Designing a minibinder against a mycobacterial polyketide cyclase

The target, a polyketide cyclase from Mycobacteriaceae, or possibly one domain of it: MTEECIAAGITIDAAAETVFDVLADPAAHVAIGRGGGVRHAVDGERLIAAGQIFRMGMYHDGHPNKNYEMSNRVEVFDRPRAIAWQPGAEPRHIPGRGTDDGPVEWGGWIWRYDLEAVTADRTDVTLSYDWSQVPLENRDIEFPPFGPEHLDTSLKNLAELAERA

The starting binder, 69 residues long: EKLKASDFSEFSGLIDPNFIWLVLLVLRLVKKGESNEEIEKFLDYVEEKFSGAKEKIKELIKKYKKLKQ

Folding the sequences together gives this model.
């Protein structure tokens, strides 16, 4: 078991399709990821397929015009069973490449939600963080760079959203 | 040697996956032996976009450099 992945689970009182559709809405990720600066979905479009790229902005200290954007590529889109994405840095954020419009550099860590319908109105959700593809040159920080409570917090926030939808 | 998850715990609002990418990018500059001036320029760019990030990343850089002594 040298797997470079951690996971946490929750049971949500909502249909698997409802939970999935919350996750497929980038605007909902703001509430799911509560714990730092306020963020917003730059594009606002719902996710519909693997390969789709969506951007999230950071908003801090009440200055909305100081947004920072990171790209995310949808790696898995299997409605209503699974959705996953990989954060990446755009060339303009990479030192020495600020005017380069080349490809995003993908980080190698994956956020993945797996959903299993328990009943029509209850879903077992597993959130996993997989860093197995992080290049060696980026391993100067410990992965995961957070405690296990981070996954539980994200799952609780997801449940609150999905149970109200 | 590497920065531990506990080195980020004091910056709980910065354990966002997007912030981790910023840390990795600045460590790339440090490992390449980039001048303090060039690192400062990148940190100023990040600070313009994410208030408070520059000071927090500088603290992590200091800790990283101590690990590599």
């Amino acid at each position: 078991m040298t797997e470079e992945c951690i996971a946490a689970g929750i049971t949500i009182d909502a249909a698997a399709e409802t939970v999935f559709d919350v996750l497929a809405d980038p605007a909902a990720h703001v509430a799911i990821g509560r714990g730092g600066g306020v963020r917003h979905a730059v594009d606002g479009e719902r996710l519909i397929a693997a390969g789709q790229i969506f951007r999230m902005g950071m908003y801090h200290d009440g200055h909305p015009n100081k947004n920072y954007e990171m790209s995310n590529r949808v790696e898995v889109f299997d409605r209503p069973r699974a959705i996953a994405w990989q954060p990446g840095a755009e060339p303009r954020h990479i030192p020495g490449r600020g005017t380069d419009d080349g490809p995003v550099e993908w980080g190698g860590w994956i956020w993945r939600y797996d959903l299993e319908a328990v009943t029509a109105d209850r879903t077992d959700v597993t959130l996993s963080y997989d860093w197995s593809q992080v290049p060696l040159e980026n391993r100067d920080i410990e992965f995961p760079p957070f405690g296990p409570e981070h996954l539980d917090t994200s799952l609780k926030n997801l449940a609150e959203l999905a149970e109200r939808a | 040697e590497k920065l531990k998850a506990s080195d980020f715990s004091e910056f709980s609002g910065l354990i966002d996956p997007n912030f981790i990418w910023l840390v990795l990018l600045v460590l790339r500059l440090v490992k390449k032996g980039e001048s303090n001036e060039e690192i400062e320029k990148f940190l100023d760019y990040v600070e313009e976009k994410f208030s408070g990030a520059k000071e927090k990343i500088k603290e992590l850089i200091k800790k990283y450099k101590k690990l590599k002594q």

The site is mostly loops around a few strand residues. On the target, M58, Y68, M70 and W109 offer nonpolar surface, bordered by the H60–K66 loop, the I94–G98 loop and an acidic stretch from E137 to E142. The binder lays its first helix across this surface, with its N-terminal loop alongside target D140–P145. All structures and effects on binding here are a prediction model's estimates, not measurements. Each variant is built on and compared with the baseline, the best design so far. Mutations always refer to the binder.

Variant 1. F42W enlarges an aromatic residue in helix 2 that rests against target P95. Predicted consequence of F42W: preserved binding. The tryptophan keeps P95 and also reaches target H93, so there appears to be room for a larger ring but no reward for it. The baseline stays.

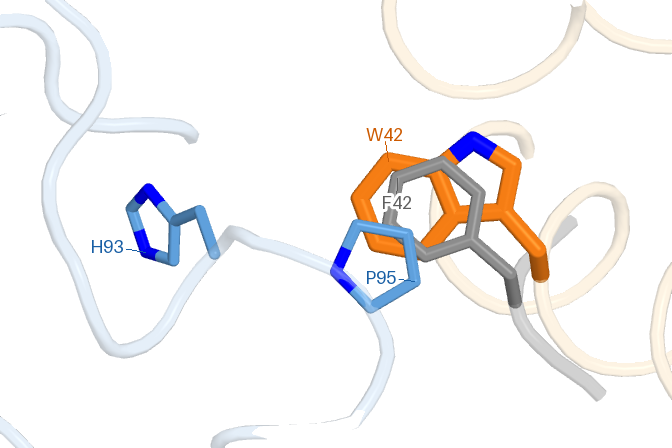
F42W beside target H93 and P95, with the old side chain gray, the new one orange and target residues blue. Only one of the repeated predictions is pictured each time, with dashes for its possible hydrogen bonds; some don't hold up in repeat predictions, and the text doesn't count them.

Variant 2. E10G/W21F/L22I changes a loop residue with no lasting target contact and two residues in helix 1. W21 lies against target M70, G88, A89, E105, W106, G107 and W109, while L22 meets target Y68. Put simply, the model expects this binder to stick more tightly. F21 and I22 keep the same partners, and G10 stays off the target, so the contacts do not explain the gain. A smaller ring may fit better, but no single mutation can be credited. All three enter the baseline.

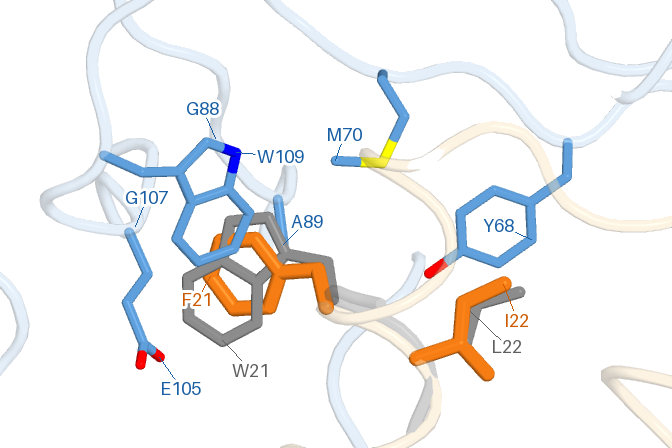
W21F and L22I among target Y68, M70, G88, A89, E105, G107 and W109.

Variant 3. I39S replaces a hydrophobic residue in helix 2 that has no persistent contact with the target. With I39S in place, predicted binding is stronger than for the baseline. The serine only grazes target P95 and G96, but the pose shifts. Binder K4 now meets target E142, and binder L14 and D16 reach target G35 and G36, while binder A5 and F8 give up contacts along target I141–P145. The benefit probably comes from this reseating more than from the serine's own contacts. I39S is carried forward.

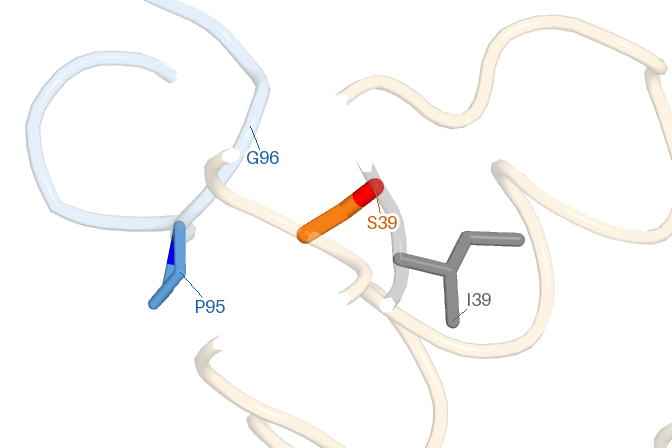
I39S near target P95 and G96, with the old binder laid onto the new pose.

Variant 4. A5G removes a methyl group in the N-terminal loop that brushes target P145 and F146. The model's verdict on A5G is unchanged binding. The glycine makes a backbone hydrogen bond with P145, while binder P17 loses its contact with that residue. These changes may cancel, and alanine stays.

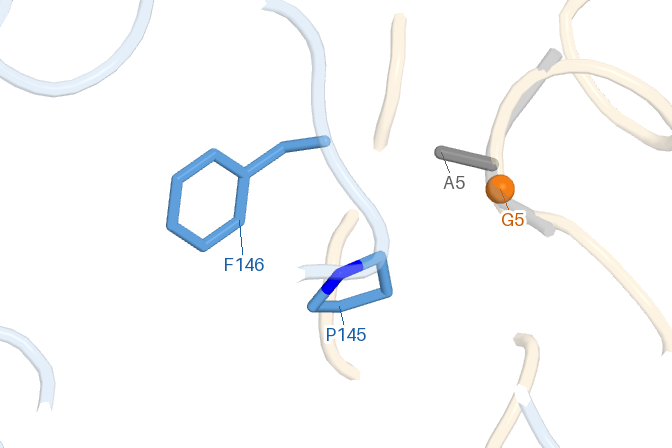
A5G beside target P145 and F146.

Variant 5. S12K/F19N/I22S alters a loop serine that skims target D61 and two hydrophobic residues in helix 1. F19 nestles against target H60, G62, H63 and Y68, and its backbone hydrogen-bonds to Y68, which I22 also touches. Predicted consequence of the three mutations: greatly weakened binding. The model cannot place the binder reliably, so there are no new contacts to read. Losing nonpolar cover around Y68 is a plausible cause, though this variant cannot apportion the blame. It is discarded.

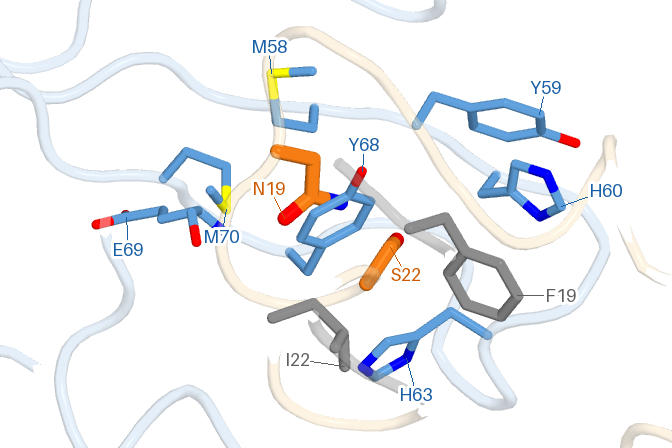
F19N and I22S laid onto the earlier pose, near target M58, H60, H63, Y68 and M70.

Variant 6. F8N/P17S/R28Y changes three kinds of side chain. F8 lightly touches target H60, and P17 sits against target P145, F146 and H150. R28, in helix 1, forms a salt bridge with target E105, hydrogen-bonds to N138 and leans on E137. Put simply, this binder is predicted to stick far less tightly. No trustworthy pose emerges. Tyrosine cannot supply arginine's charge, and serine lacks proline's rigid, nonpolar ring, so either loss could matter, as could that of F8. None is kept.

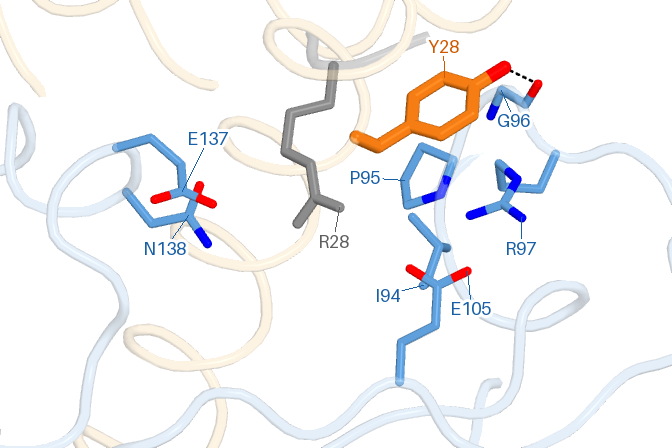
R28Y near target I94–R97, E105, E137 and N138.

Variant 7. K49F replaces a helix 2 lysine that lies close to another positive charge, target K66. With K49F in place, modelled binding is weaker than for the baseline. The phenylalanine settles against target P64 and P95, but binder E38 loses its contacts with P95 and G96, including a hydrogen bond to the G96 backbone. The ring seems to disturb the seating of helix 2, costing more than relief of the repulsion returns. Lysine stays.

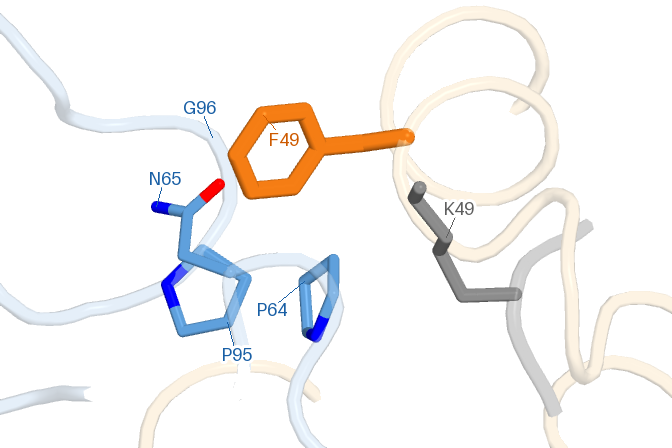
K49F near target P64, N65, P95 and G96, with the old binder laid onto the new pose.

Variant 8. K4W puts a bulky aromatic residue where an N-terminal lysine lies along target E142. The predicted verdict on K4W is sharply reduced binding. The tryptophan finds no stable partner. Binder K2 also loses target E142, and binder Y45 loses target P64, and new contacts from binder F21, I22 and K31 do not compensate. A flexible, positive side chain probably suits this acidic edge better, and K4 is retained.

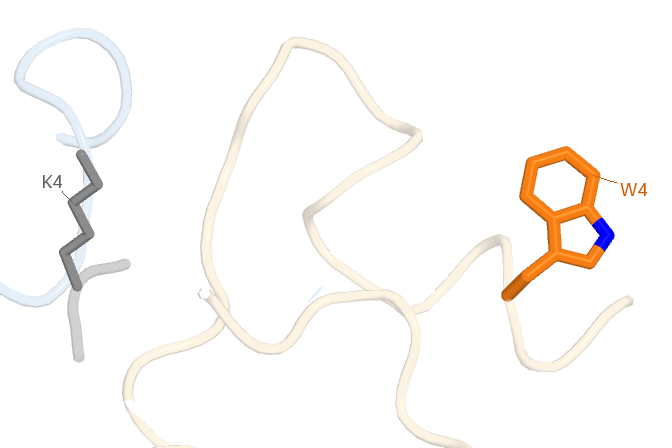
K4W with the old binder laid onto the new pose and no target residue near enough to draw.

Variant 9. A5Y/L14E/Y64K changes A5, which brushes target P145 and F146, L14, which rests on target G35, and Y64 in helix 3, which hydrogen-bonds to target D140. Predicted consequence of this combination: preserved binding. Y5 spreads over target P145–G147, E14 grazes target G35, R39 and Y59, and binder I22 gains target P95. K64 makes no lasting contact despite its complementary charge. Gains and losses may be masking one another, and the baseline is unchanged.

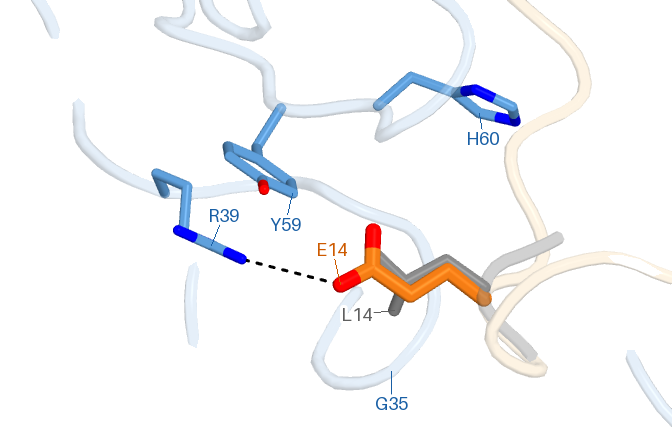
L14E near target G35, R39, Y59 and H60.

Variant 10. I20M swaps a branched side chain in helix 1, in contact with target I141, for a longer, more flexible one. Put simply, I20M is expected to leave the binder sticking just as before. Methionine keeps I141 and adds target P145. Either nonpolar residue seems adequate for this patch, and isoleucine stays.

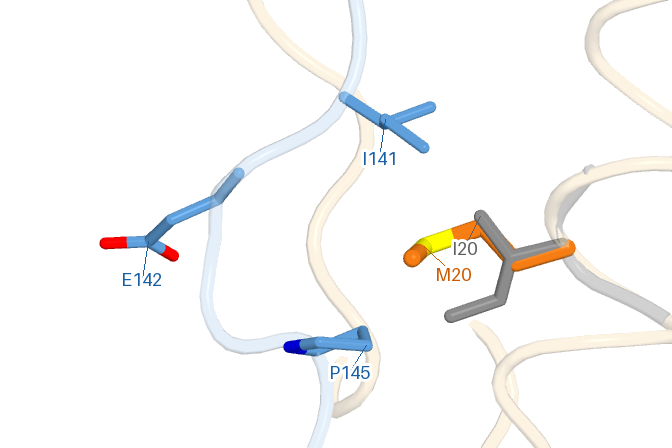
I20M beside target I141, E142 and P145.

Variant 11. F19N, now alone, removes the ring that sits against target H60, G62, H63 and Y68. With F19N in place, predicted binding is far weaker than for the baseline. The model again finds no dependable pose. A small polar amide presumably cannot replace the ring's broad contact with the histidines and tyrosine. This mutation is enough to account for variant 5, though that does not clear S12K or I22S. F19 stays.

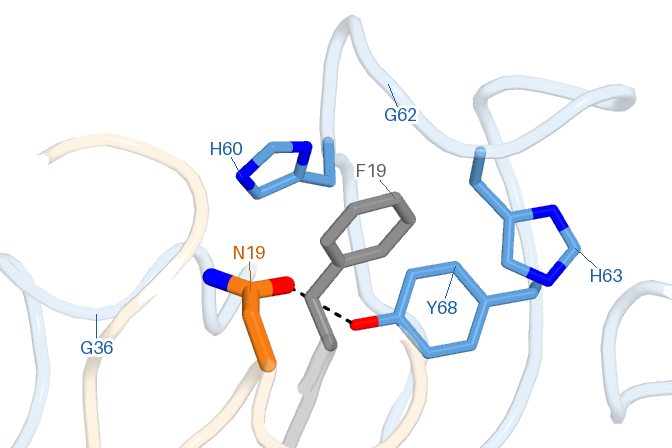
F19N among target G36, H60, G62, H63 and Y68.

Variant 12. L14E/V26L/Y45F changes L14, next to target G35, and V26 in helix 1, next to target P95. It also removes the hydroxyl of Y45 in helix 2, a residue that contacts target G62 and P64 and hydrogen-bonds to K66. The model's verdict on this set is much reduced binding. E14 skims target G35 and G37, L26 adds target I94, and F45 adds target H63 but loses the hydrogen bond. Binder D16 loses target G36, while binder L29 and E38 lose interactions with target G96. Crowding at position 26 or the missing hydroxyl could be responsible. The set is dropped.

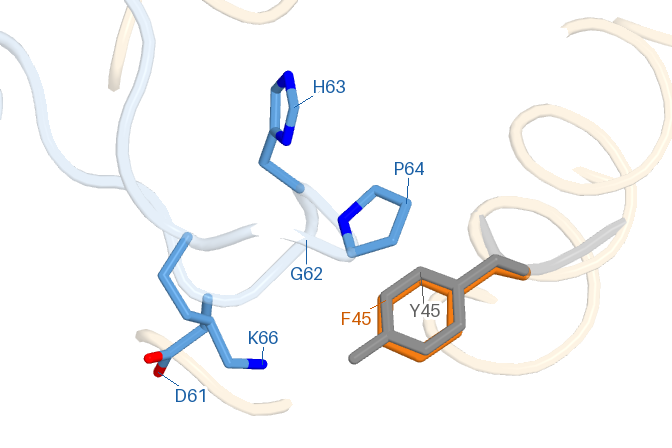
Y45F beside target D61–P64 and K66.

Variant 13. N18D puts a negative charge at the start of helix 1, where asparagine touches target M70. Predicted consequence of N18D: preserved binding. Aspartate keeps M70 and adds target M58, while binder L14 and D16 slip off target G35 and G36. The two side chains have similar shapes, which may matter more here than charge. Asparagine stays.

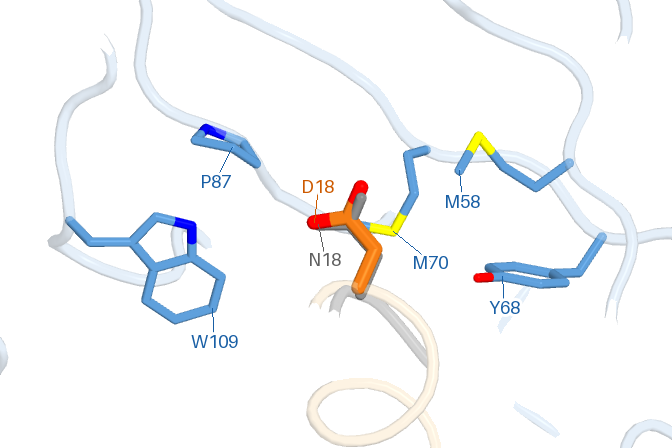
N18D among target M58, Y68, M70, P87 and W109.

Variant 14. V26Y places a large ring where valine fits against target P95. Put simply, the model has this binder sticking far less tightly. The tyrosine makes only glancing contact with target I94 and P95. Binder F21 gains target A89, but binder N36 loses target G96, E38 loses P95 and L14 loses G35. Extra bulk probably pushes the binder away from the P95 loop, which would also fit the result with V26L in variant 12. Valine stays.

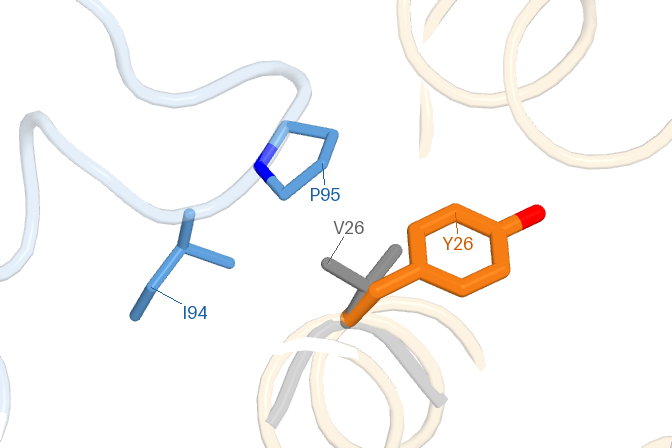
V26Y beside target I94 and P95.

Variant 15. K2E/F11L/D16T changes three loop residues. K2 lies along target D140–E142 and hydrogen-bonds to the backbone of target R139. F11 grazes target D61, and D16 touches target G36 and H60 and hydrogen-bonds to Y68. With these mutations in place, computed binding is much weaker than for the baseline. E2 keeps only I141 and E142, L11 has no regular partner, and T16 keeps only G36. Binder L3 loses its backbone hydrogen bond with target D140, among other rearrangements. Charge repulsion at position 2 and the lost bond to Y68 are both plausible causes. None is kept.

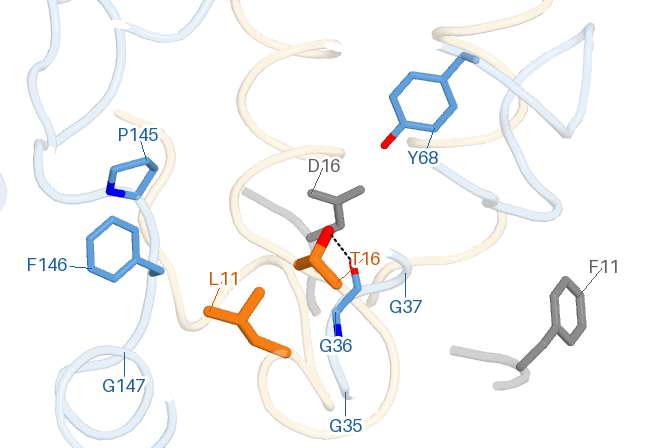
D16T and F11L near target G35–G37, Y68 and P145–G147.

Variant 16. L14E, this time alone, puts a carboxylate in place of the loop leucine that rests on target G35. The predicted verdict on L14E is improved binding. Glutamate touches the same glycine, so the contacts do not explain the gain. Nearby target R34 and R39 may favor a negative charge, although no salt bridge appears. In variants 9 and 12, the accompanying mutations presumably hid or overrode the benefit. L14E joins the baseline.

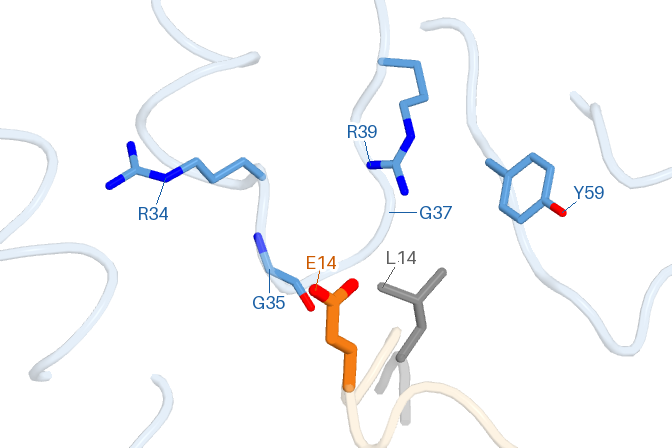
L14E near target R34, G35, G37, R39 and Y59.

Variant 17. A5W/I22V/V46H changes A5, against target P145, I22, against target Y68 and M70, and V46 in helix 2, which just reaches target G62. Predicted consequence of these mutations: severely weakened binding. The binder can no longer be positioned with confidence. Valine may underfill the space at Y68 and M70, or either larger residue may crowd its surroundings, but the effects cannot be separated. The baseline stays.

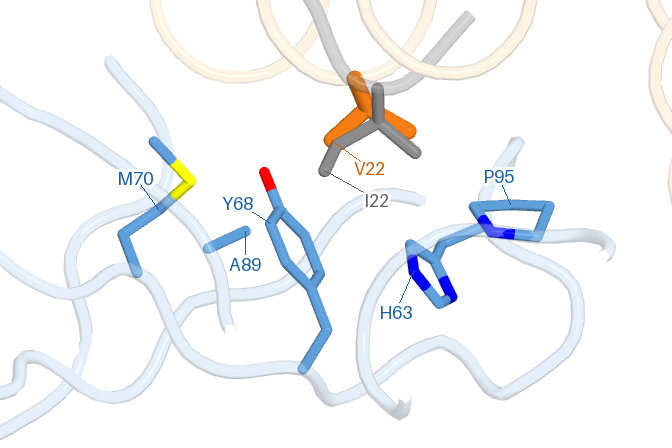
I22V among target H63, Y68, M70, A89 and P95.

Variant 18. F11Y adds a hydroxyl to a loop residue that only skims target D61. Put simply, F11Y is predicted to leave the binder sticking as before. The tyrosine forms no consistent contact, suggesting that this position is peripheral. Phenylalanine stays.

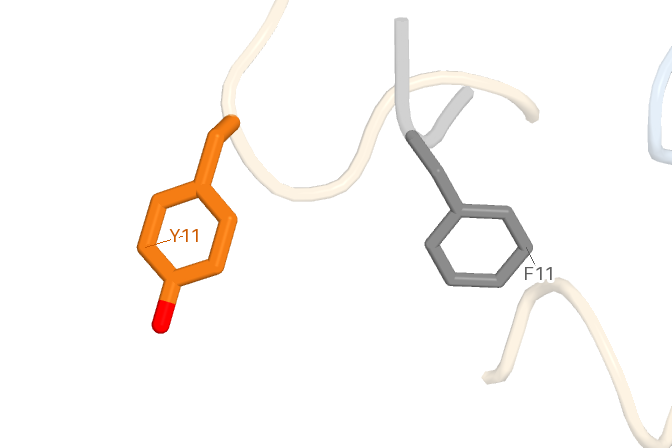
F11Y with the old binder laid onto the new pose and no target residue within drawing range.

The best design is variant 16, which carries E10G/L14E/W21F/L22I/I39S. Its interface is modelled with confidence, and it is predicted to bind far better than the starting binder.

Its sequence: EKLKASDFSGFSGEIDPNFIFIVLLVLRLVKKGESNEESEKFLDYVEEKFSGAKEKIKELIKKYKKLKQ

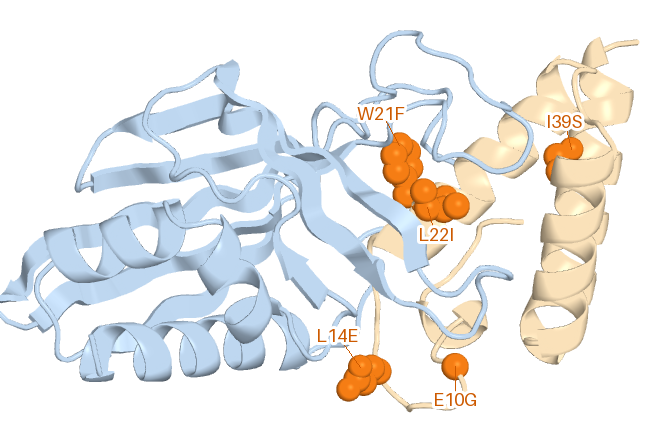
The final complex, with the target pale blue, the binder pale orange and side chains that differ from the start shown as orange spheres.

For this target, the predictions favor a closely fitted, nonpolar helix 1. Binder F19 supplies an aromatic ring against target H60, H63 and Y68, and has the clearest individual support. Binder F21 covers target G88, G107 and W109, and binder I22 covers target Y68 and M70, although these two were only tested in combinations. Position 20 accepts isoleucine or methionine. Beside target P95, the predictions favor a compact valine at binder position 26 and, at position 39, serine over isoleucine.

Around this core, they favor lysine at binder position 4, facing target E142, and glutamate at position 14, near target G35. The best model also retains polar links from binder K2 to the target R139 backbone, D16 to Y68, R28 to E105, E38 to the G96 backbone and Y45 to K66, though none was tested alone. The changes to avoid are a small polar residue at binder position 19, large rings at 4, 26 or 49, and added contacts that come at the expense of the binder's hold on target P95 and G96.